# Designing a minibinder against a CheW-like domain

The binder covers a largely nonpolar surface of its target, a CheW-like domain-containing protein from unclassified Gemmatimonadota. This surface spans several strands, the adjoining loops and the end of a helix, with charged side chains around its edge.

Target sequence: MTSYLLVRSGRARYGVPLVDVIEVMEAGEVLFVPAAHPAVRGVSAVRGRLLPRVHLEGLLKGHAGPAVAPPTLVVAGAGGRSVAFEVDEVDLAAQGEVLPLPAEWNGPSAIGVAHHEGDLIPVLDLGALLTRLAPTGAGVG

Starting design, a helical minibinder of 83 residues: MKYDKILEENPDIKVTDKLFKVLEKIFKEIAKKKDGEELFRVLFGAVLEGNNKRFFEKLLEYLEKNNPELYDELIEVLEEDFQ

Co-folded model of the target and the binder:
């Protein structure tokens, strides 16, 4: 049994493991960065800390996400790194069995999948996602 | 360096609204420069790792060489923030 925060980015819903969620808040101002990664909006101050501000679906699918104004931020962290994800909607926290990924998983970096209201929801792997943001890591030119 | 002492005494600098406005002004100017992309990459890495000292250290190092007026403005705001 795993607790996760249900969020929507674009047309899809995702679970963010609740242990990785730091807080949920309305987005404030952003310092725009001419970005290396297309999903990165820039940086935002959250409780006096600067955090990367990243469109969630954009990161998961490898593109710039559409503007979401005003977005909700899911502030999350793993492995000493933190991020503010822009999402379109935050639902409730849910709890359920997180099942292993299917053998031929083509979805986002996930620790598993969960059933919720007739849907199969990827429960995201925050550590893997934050590694993709690192300047020496993935997909950044 | 003038800023070494400020950064050493204030490793967890809080980004107030005033500091944020100064950073916004600075980022707009950096974005106009050819070497801005490299600086933004370094700054983003520091932000991702939660390393405020490295963030401000690299930013101040750049501004001292490339924009003394914004350097002074940032120093002034940083000095106000740890009163």
């Amino acid at each position: 049994m795993t607790s996760y925060l249900l969020v929507r980015s674009g047309r899809a819903r995702y679970g963010v493991p609740l242990v990785d969620v730091i807080e949920v808040m309305e987005a404030g101002e952003v310092l725009f960065v001419p970005a290396a990664h297309p999903a990165v909006r820039g940086v935002s101050a959250v409780r006096g800390r600067l955090l990367p501000r990243v469109h969630l679906e954009g990161l998961l699918k490898g593109h710039a996400g559409p503007a979401v104004a005003p977005p909700t931020l899911v502030v999350a962290g793993a492995g000493g790194r933190s991020v503010a994800f822009e999402v379109d909607e935050v639902d409730l926290a849910a709890q359920g069995e997180v099942l292993p990924l299917p053998a031929e998983w083509n979805g986002p970096s996930a620790i598993g999948v969960a059933h919720h209201e007739g849907d199969l929801i990827p429960v995201l792997d925050l550590g893997a996602l934050l590694t993709r943001l690192a300047p020496t890591g993935a997909g950044v030119g | 360096m003038k800023y070494d002492k400020i950064l050493e005494e204030n490793p967890d600098i809080k980004v107030t609204d005033k500091l944020f406005k100064v950073l916004e002004k600075i980022f707009k100017e950096i974005a106009k420069k050819k070497d801005g992309e490299e600086l933004f990459r370094v700054l983003f890495g520091a932000v991702l790792e939660g390393n405020n000292k490295r963030f401000f250290e690299k930013l101040l190092e750049y501004l001292e060489k490339n924009n003394p007026e914004l350097y002074d403005e940032l120093i002034e705001v940083l000095e106000e923030d740890f009163q």

All structures here are predictions, and every binding outcome is computed from them rather than measured. Swaps are always in the binder. Each variant is compared with the parent sequence, the best design up to that point.

## The faces of helices 2 and 3

F44→Y leaves predicted affinity about the same, and the parent sequence stays. In helix 3, the phenylalanine lies against target V40, P52 and L133. Tyrosine keeps V40 and P52 but exchanges L133 for A35, so the site appears to have room for a hydroxyl on the ring.

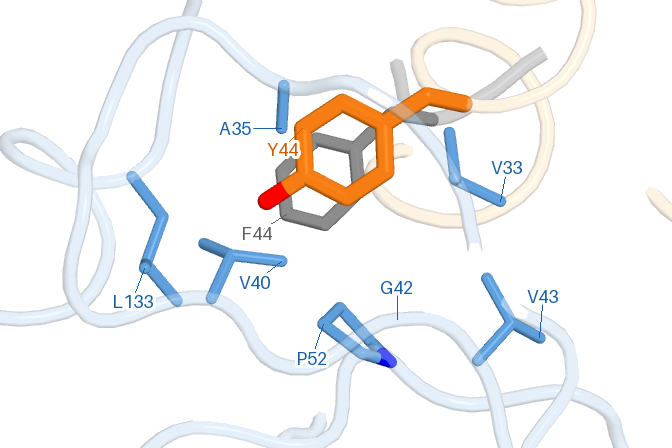
F44→Y near target V40, P52 and L133, with the old side chain in gray, the new one in orange and target residues in blue. These views use one predicted model apiece and draw its polar contacts as dashes; the discussion ignores those that don't recur across predictions.

I13→A/K14→Q/A31→G/V47→E ranks far worse and is dropped. Binder V47, in helix 3, nestles among target V43, L50, L51 and P52, whereas glutamate holds neither leucine. A charge in such nonpolar surroundings is a likely cost, although the other swaps may contribute.

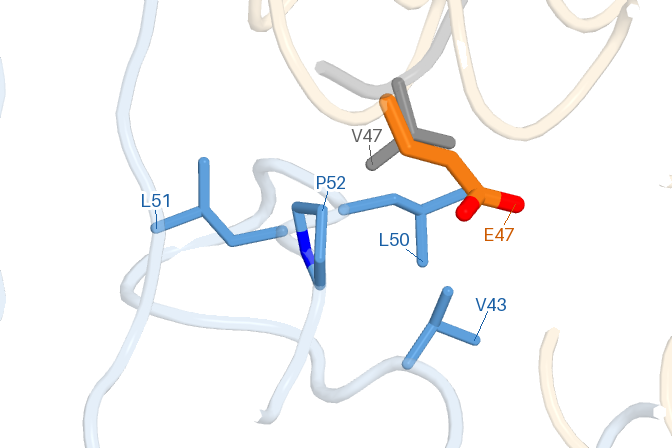
V47→E with target V43, L50, L51 and P52.

For I13→Q/K14→M/R41→L/F44→P, the predicted effect is strongly negative, and the variant is discarded. Proline gives up the ring's contacts and reaches only target A35, while leucine loses the arginine's contact with target P135. Proline also disrupts helical hydrogen bonding, which makes it the main suspect, though it is not tested alone.

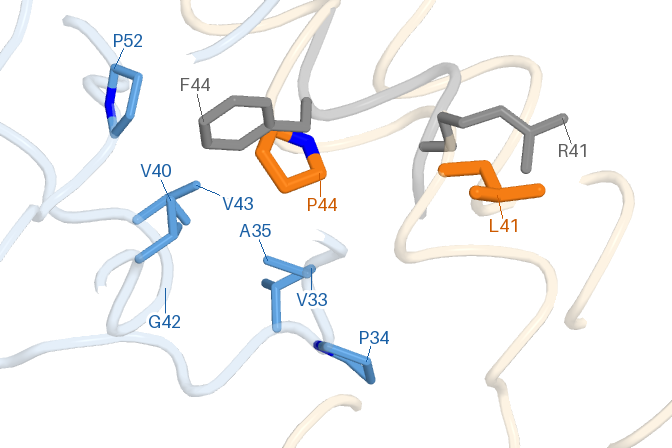
F44→P and R41→L beside target V33, P34, V40 and P52.

I13→K/F20→N/E24→R/E49→Q is predicted to destabilize the complex severely and is not kept. Binder F20, in helix 2, covers target E29, V30, L31 and A45, but asparagine retains only L31. Arginine gains a salt bridge to target E29, while glutamine forfeits the one to target R81. The binder shifts, and its V15 loses a backbone hydrogen bond to target G48. Lost nonpolar coverage plausibly matters, but the swaps cannot be separated.

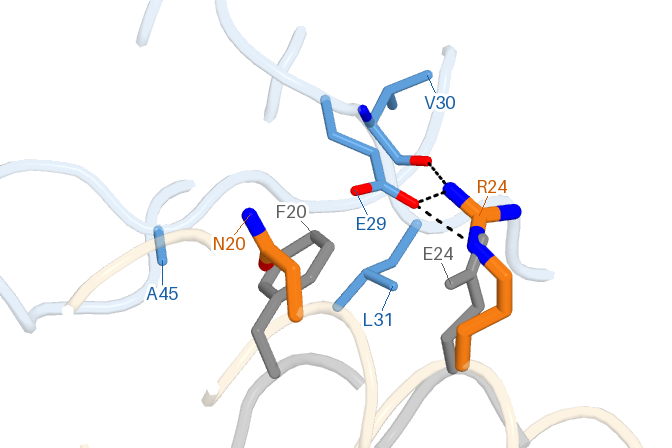
F20→N and E24→R with target E29, V30, L31 and A45.

## Helix 4 and the loop after helix 1

N52→Q is predicted to boost binding and gives the new parent sequence. The asparagine in helix 4 has no steady target contact. Glutamine rests against target R49 and hydrogen-bonds to the backbone of target L50, probably because an extra methylene brings its amide within easier reach.

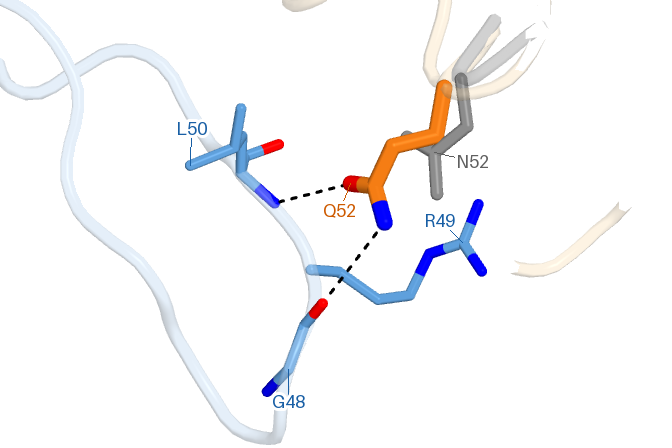
N52→Q beside target G48, R49 and L50.

R54→Y ranks level with the parent sequence and is not adopted. Neither side chain engages the target from this part of helix 4. Binder F44 loses contact with target L133, at no evident cost.

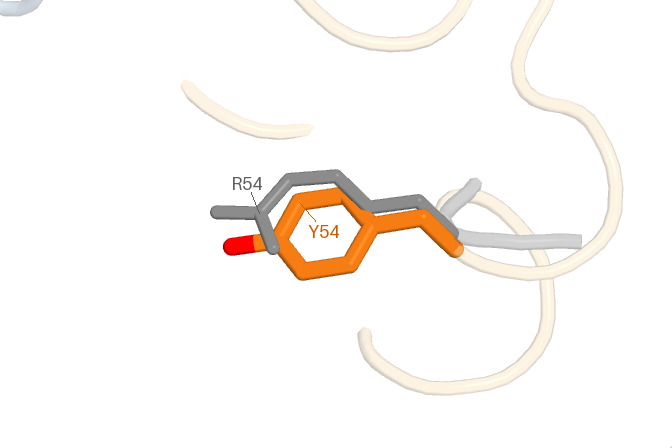
R54→Y, with no target residue close enough to be drawn.

With K14→S, predicted affinity is essentially unchanged, so lysine stays. Both residues merely graze target G48 from the binder's loop, suggesting that the long, charged side chain contributes little.

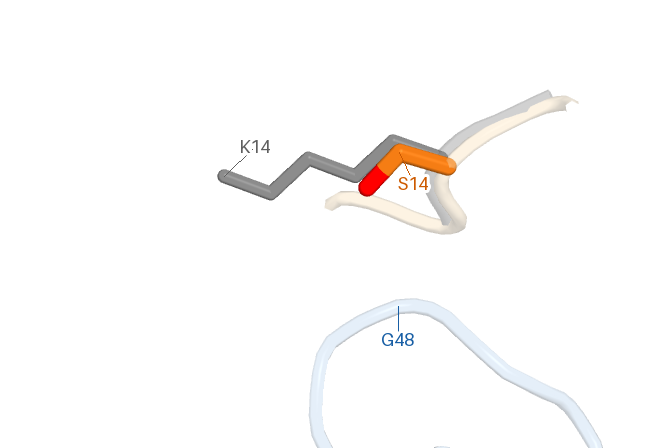
K14→S near target G48.

The predicted effect of I6→L/E9→K/K14→F/Y62→F is neutral, and none of these swaps is retained. Phenylalanine at 14 settles against target R47 and G48, while the other sites stay off the interface. Binder L23 and F27 gain nonpolar contacts, but Q52 loses its hold on target R49 and L50. Gains and losses may cancel.

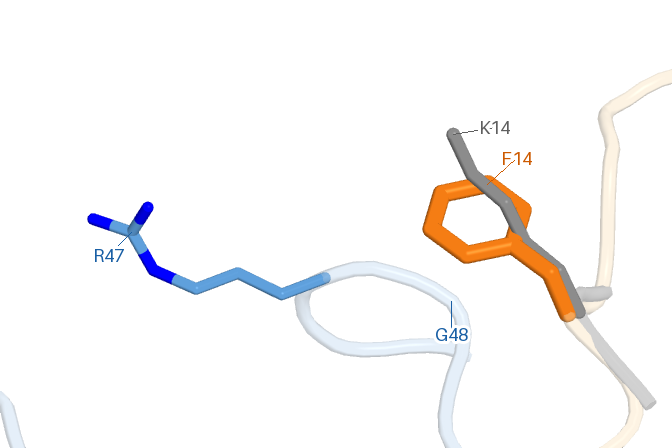
K14→F with target R47 and G48.

## The rim and the outlying positions

E49→W makes no clear difference to predicted binding and is set aside. The glutamate in helix 3 forms a salt bridge with target R81. Tryptophan cannot, but still lies against that arginine, and its broad ring may compensate for the lost charge pairing.

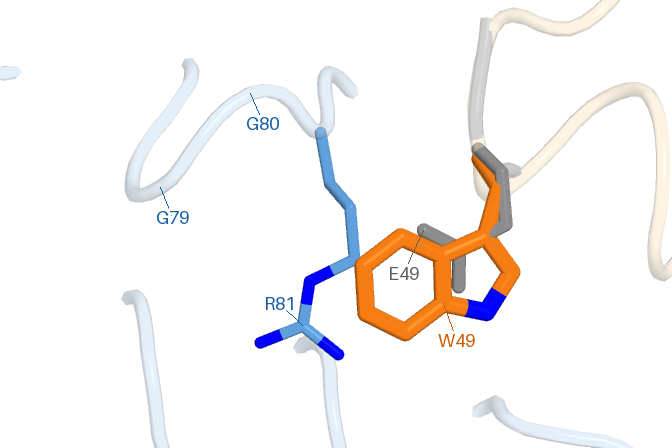
E49→W beside target G79, G80 and R81.

V77→T ranks about the same and is not carried forward. This helix 5 position has no steady target contact with either residue, consistent with its tolerance of a polar group.

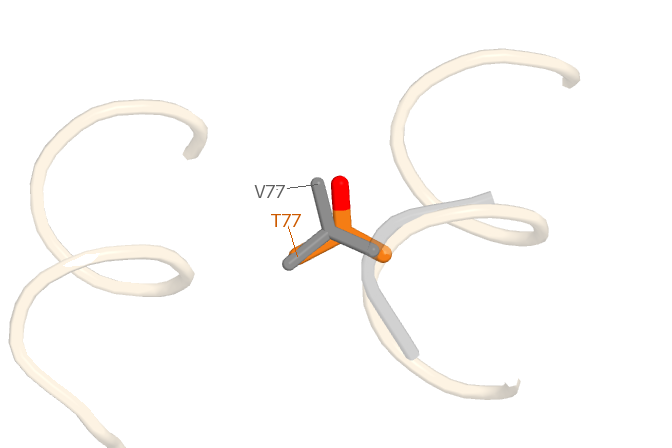
V77→T, with no target residue near enough to show.

Predicted affinity holds steady with K14→S/D17→E/E24→G/R41→K, leaving the parent sequence in place. Glycine removes a negative charge near target E29 but also most of the contact with target L31, and lysine only brushes target P135. Binder F20 gains target L50 as binder L23 loses L31. Positions 14 and 17 remain at or beyond the margin.

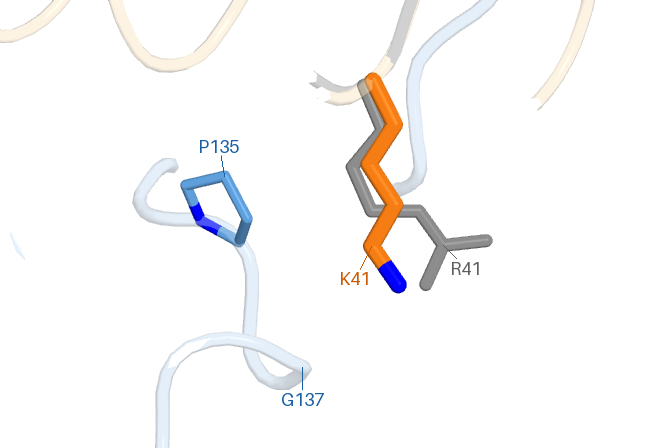
R41→K near target P135 and G137.

K14→S/F20→V/F40→I/G50→R is predicted to diminish binding and is dropped. Valine scarcely reaches the patch that F20 covered, and isoleucine in helix 3 keeps target P34 but loses V33. The loop glycine's backbone hydrogen bond to target R49 gives way to an arginine near that like charge, although the arginine hydrogen-bonds to target S82. Since K14→S alone is neutral, the smaller side chains or the repulsion are likelier causes.

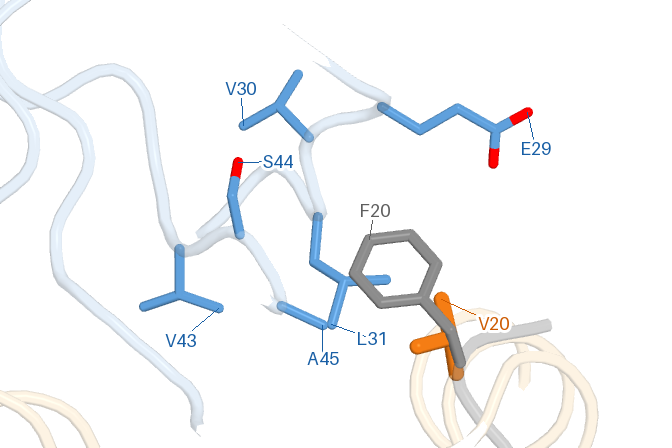
F20→V with target E29, V30, L31 and A45.

M1→S/E24→G/R41→K/L78→I ranks better, and the variant becomes the parent sequence. Glycine again removes the charge near target E29, lysine loosens the contact with target P135, and binder F20 extends to target L50. Yet the same swaps at 24 and 41 belonged to a neutral variant, and positions 1 and 78 lie off the interface. The contacts do not explain the gain.

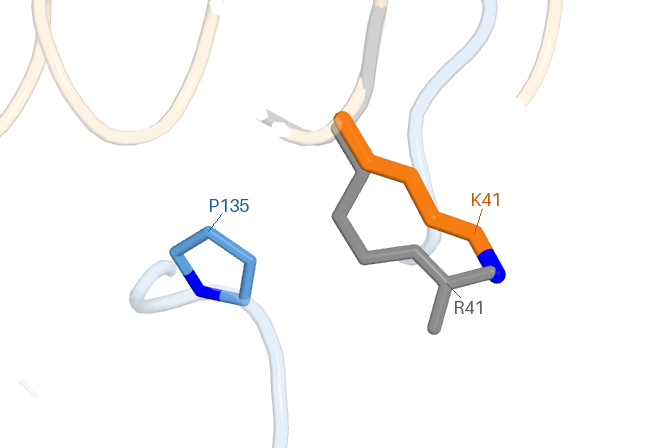
R41→K beside target P135.

## Helix 2 and the loop leading into it

L23→R has a large negative predicted effect, and leucine is retained. In helix 2, the leucine only skims target L31 and L50. Arginine contacts L31 and forms a salt bridge with target E29, but binder V15 loses target A45 and G48, including its backbone hydrogen bond. Binder I13 and T16 meet the target instead, and this rearrangement appears to cost more than the salt bridge supplies.

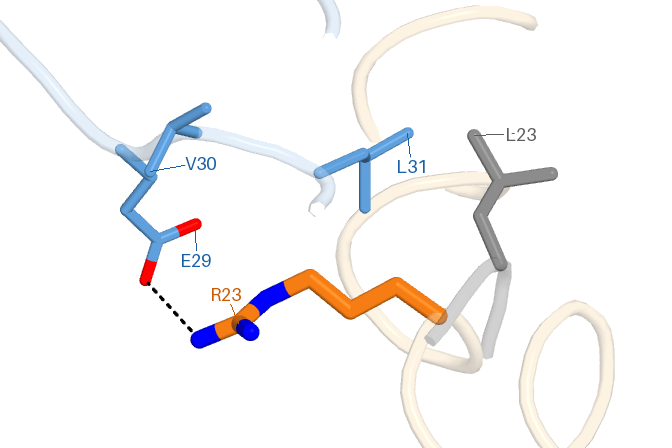
L23→R with target E29, V30 and L31, the old binder laid onto the new pose.

Predicted affinity is much lower with V15→W, which is discarded. The loop valine fits against target A45, G48 and L50. Tryptophan keeps these neighbors, adds target R49 and still hydrogen-bonds to G48, though no longer backbone to backbone. Meanwhile, binder F20 loses target S44 and L50, and binder Q52 loses a hydrogen bond to G48. The bulky ring probably crowds the surrounding interface.

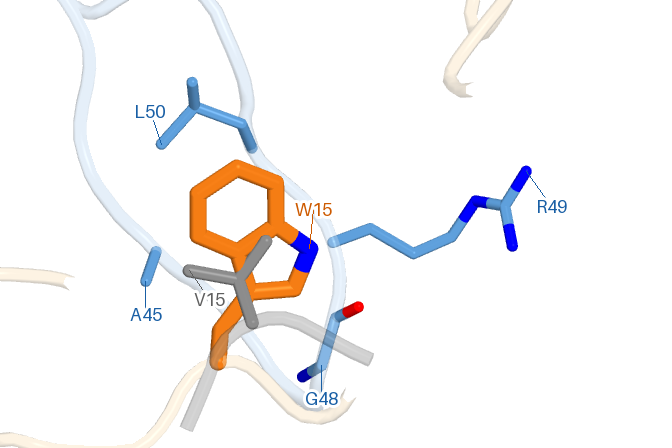
V15→W among target A45, G48, R49 and L50.

L23→Y neither raises nor lowers predicted affinity appreciably, so the parent sequence stands. Tyrosine leans on target L50, and binder V15 stays engaged, adding target R49. This may offset the loss of hydrogen bonds from binder G50 to target R49 and from binder Q52 to target G48. The position seems to accommodate a neutral ring more easily than arginine.

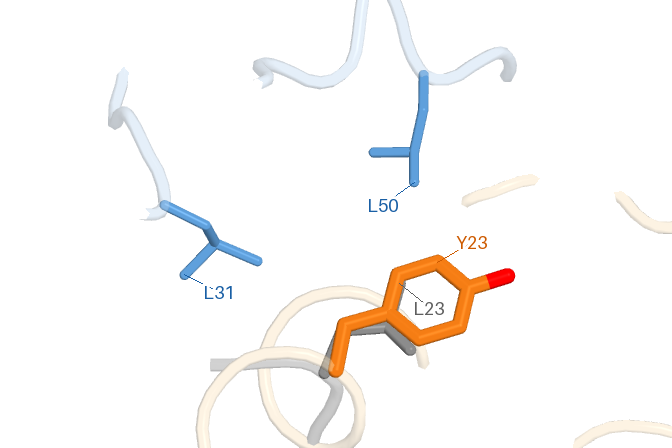
L23→Y with target L31 and L50.

K14→F/F20→L/G24→E/F40→I ranks worse and is not kept. Leucine retains only target E29 from the broad footprint of F20, and binder E49 loses its salt bridge to target R81. Isoleucine preserves the contacts with target V33 and P34, while the new residues at 14 and 24 gain contacts. Losing the ring at 20 is a plausible cause, though restoring a charge near E29 may also matter.

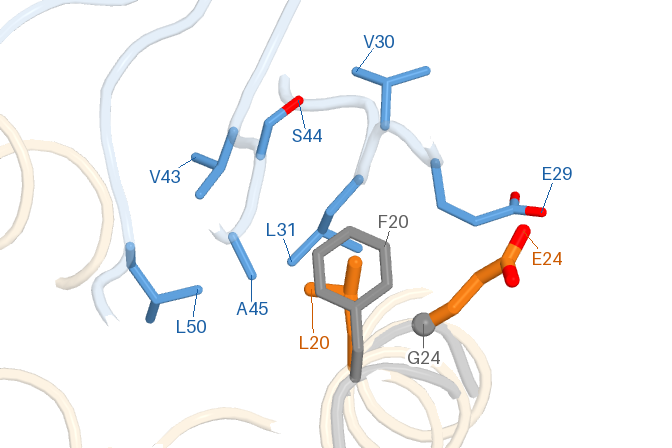
F20→L and G24→E with target E29, V30, L31, S44, A45 and L50.

## The interface as a whole

The best design carries M1→S/E24→G/R41→K/N52→Q/L78→I. It ranks far better than the starting design, and its interface is predicted with confidence.

Final sequence: SKYDKILEENPDIKVTDKLFKVLGKIFKEIAKKKDGEELFKVLFGAVLEGNQKRFFEKLLEYLEKNNPELYDELIEVIEEDFQ

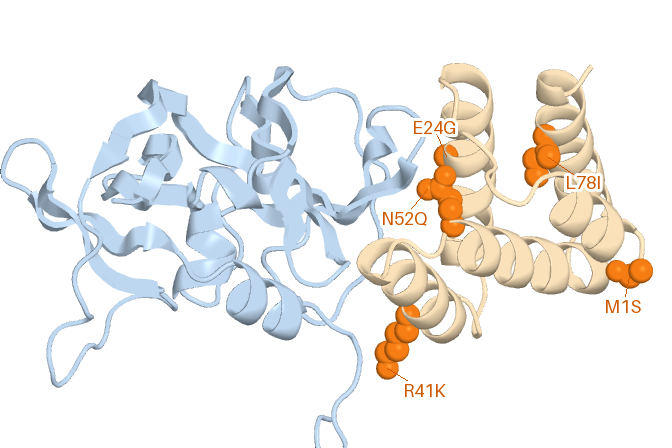
The final complex, with the target in pale blue, the binder in pale orange and the side chains that differ from the start as orange spheres.

The predictions favor a nonpolar core edged with hydrogen bonds. Binder V15 suits a compact side chain that lets its backbone pair with target G48, and glutamine at binder position 52 reaches the backbone of target G48 and L50. Judging from combined swaps, the binder wants an aromatic ring at 20, over target L31 and A45, and a nonpolar residue at 47, among target V43, L50, L51 and P52. Position 44 accepts phenylalanine or tyrosine against target V40 and P52. Binder F27, F40, L48 and F55 complete the nonpolar face, although none is tested alone. At the rim, binder position 49 can meet target R81 with glutamate or tryptophan, and position 14 is permissive.

The predictions argue against tryptophan at binder position 15 and arginine at 23, and less directly against smaller residues at 20, proline at 44 and a charge at 47. A salt bridge to target E29 is not favored when it comes with displacement of the binder's V15 loop.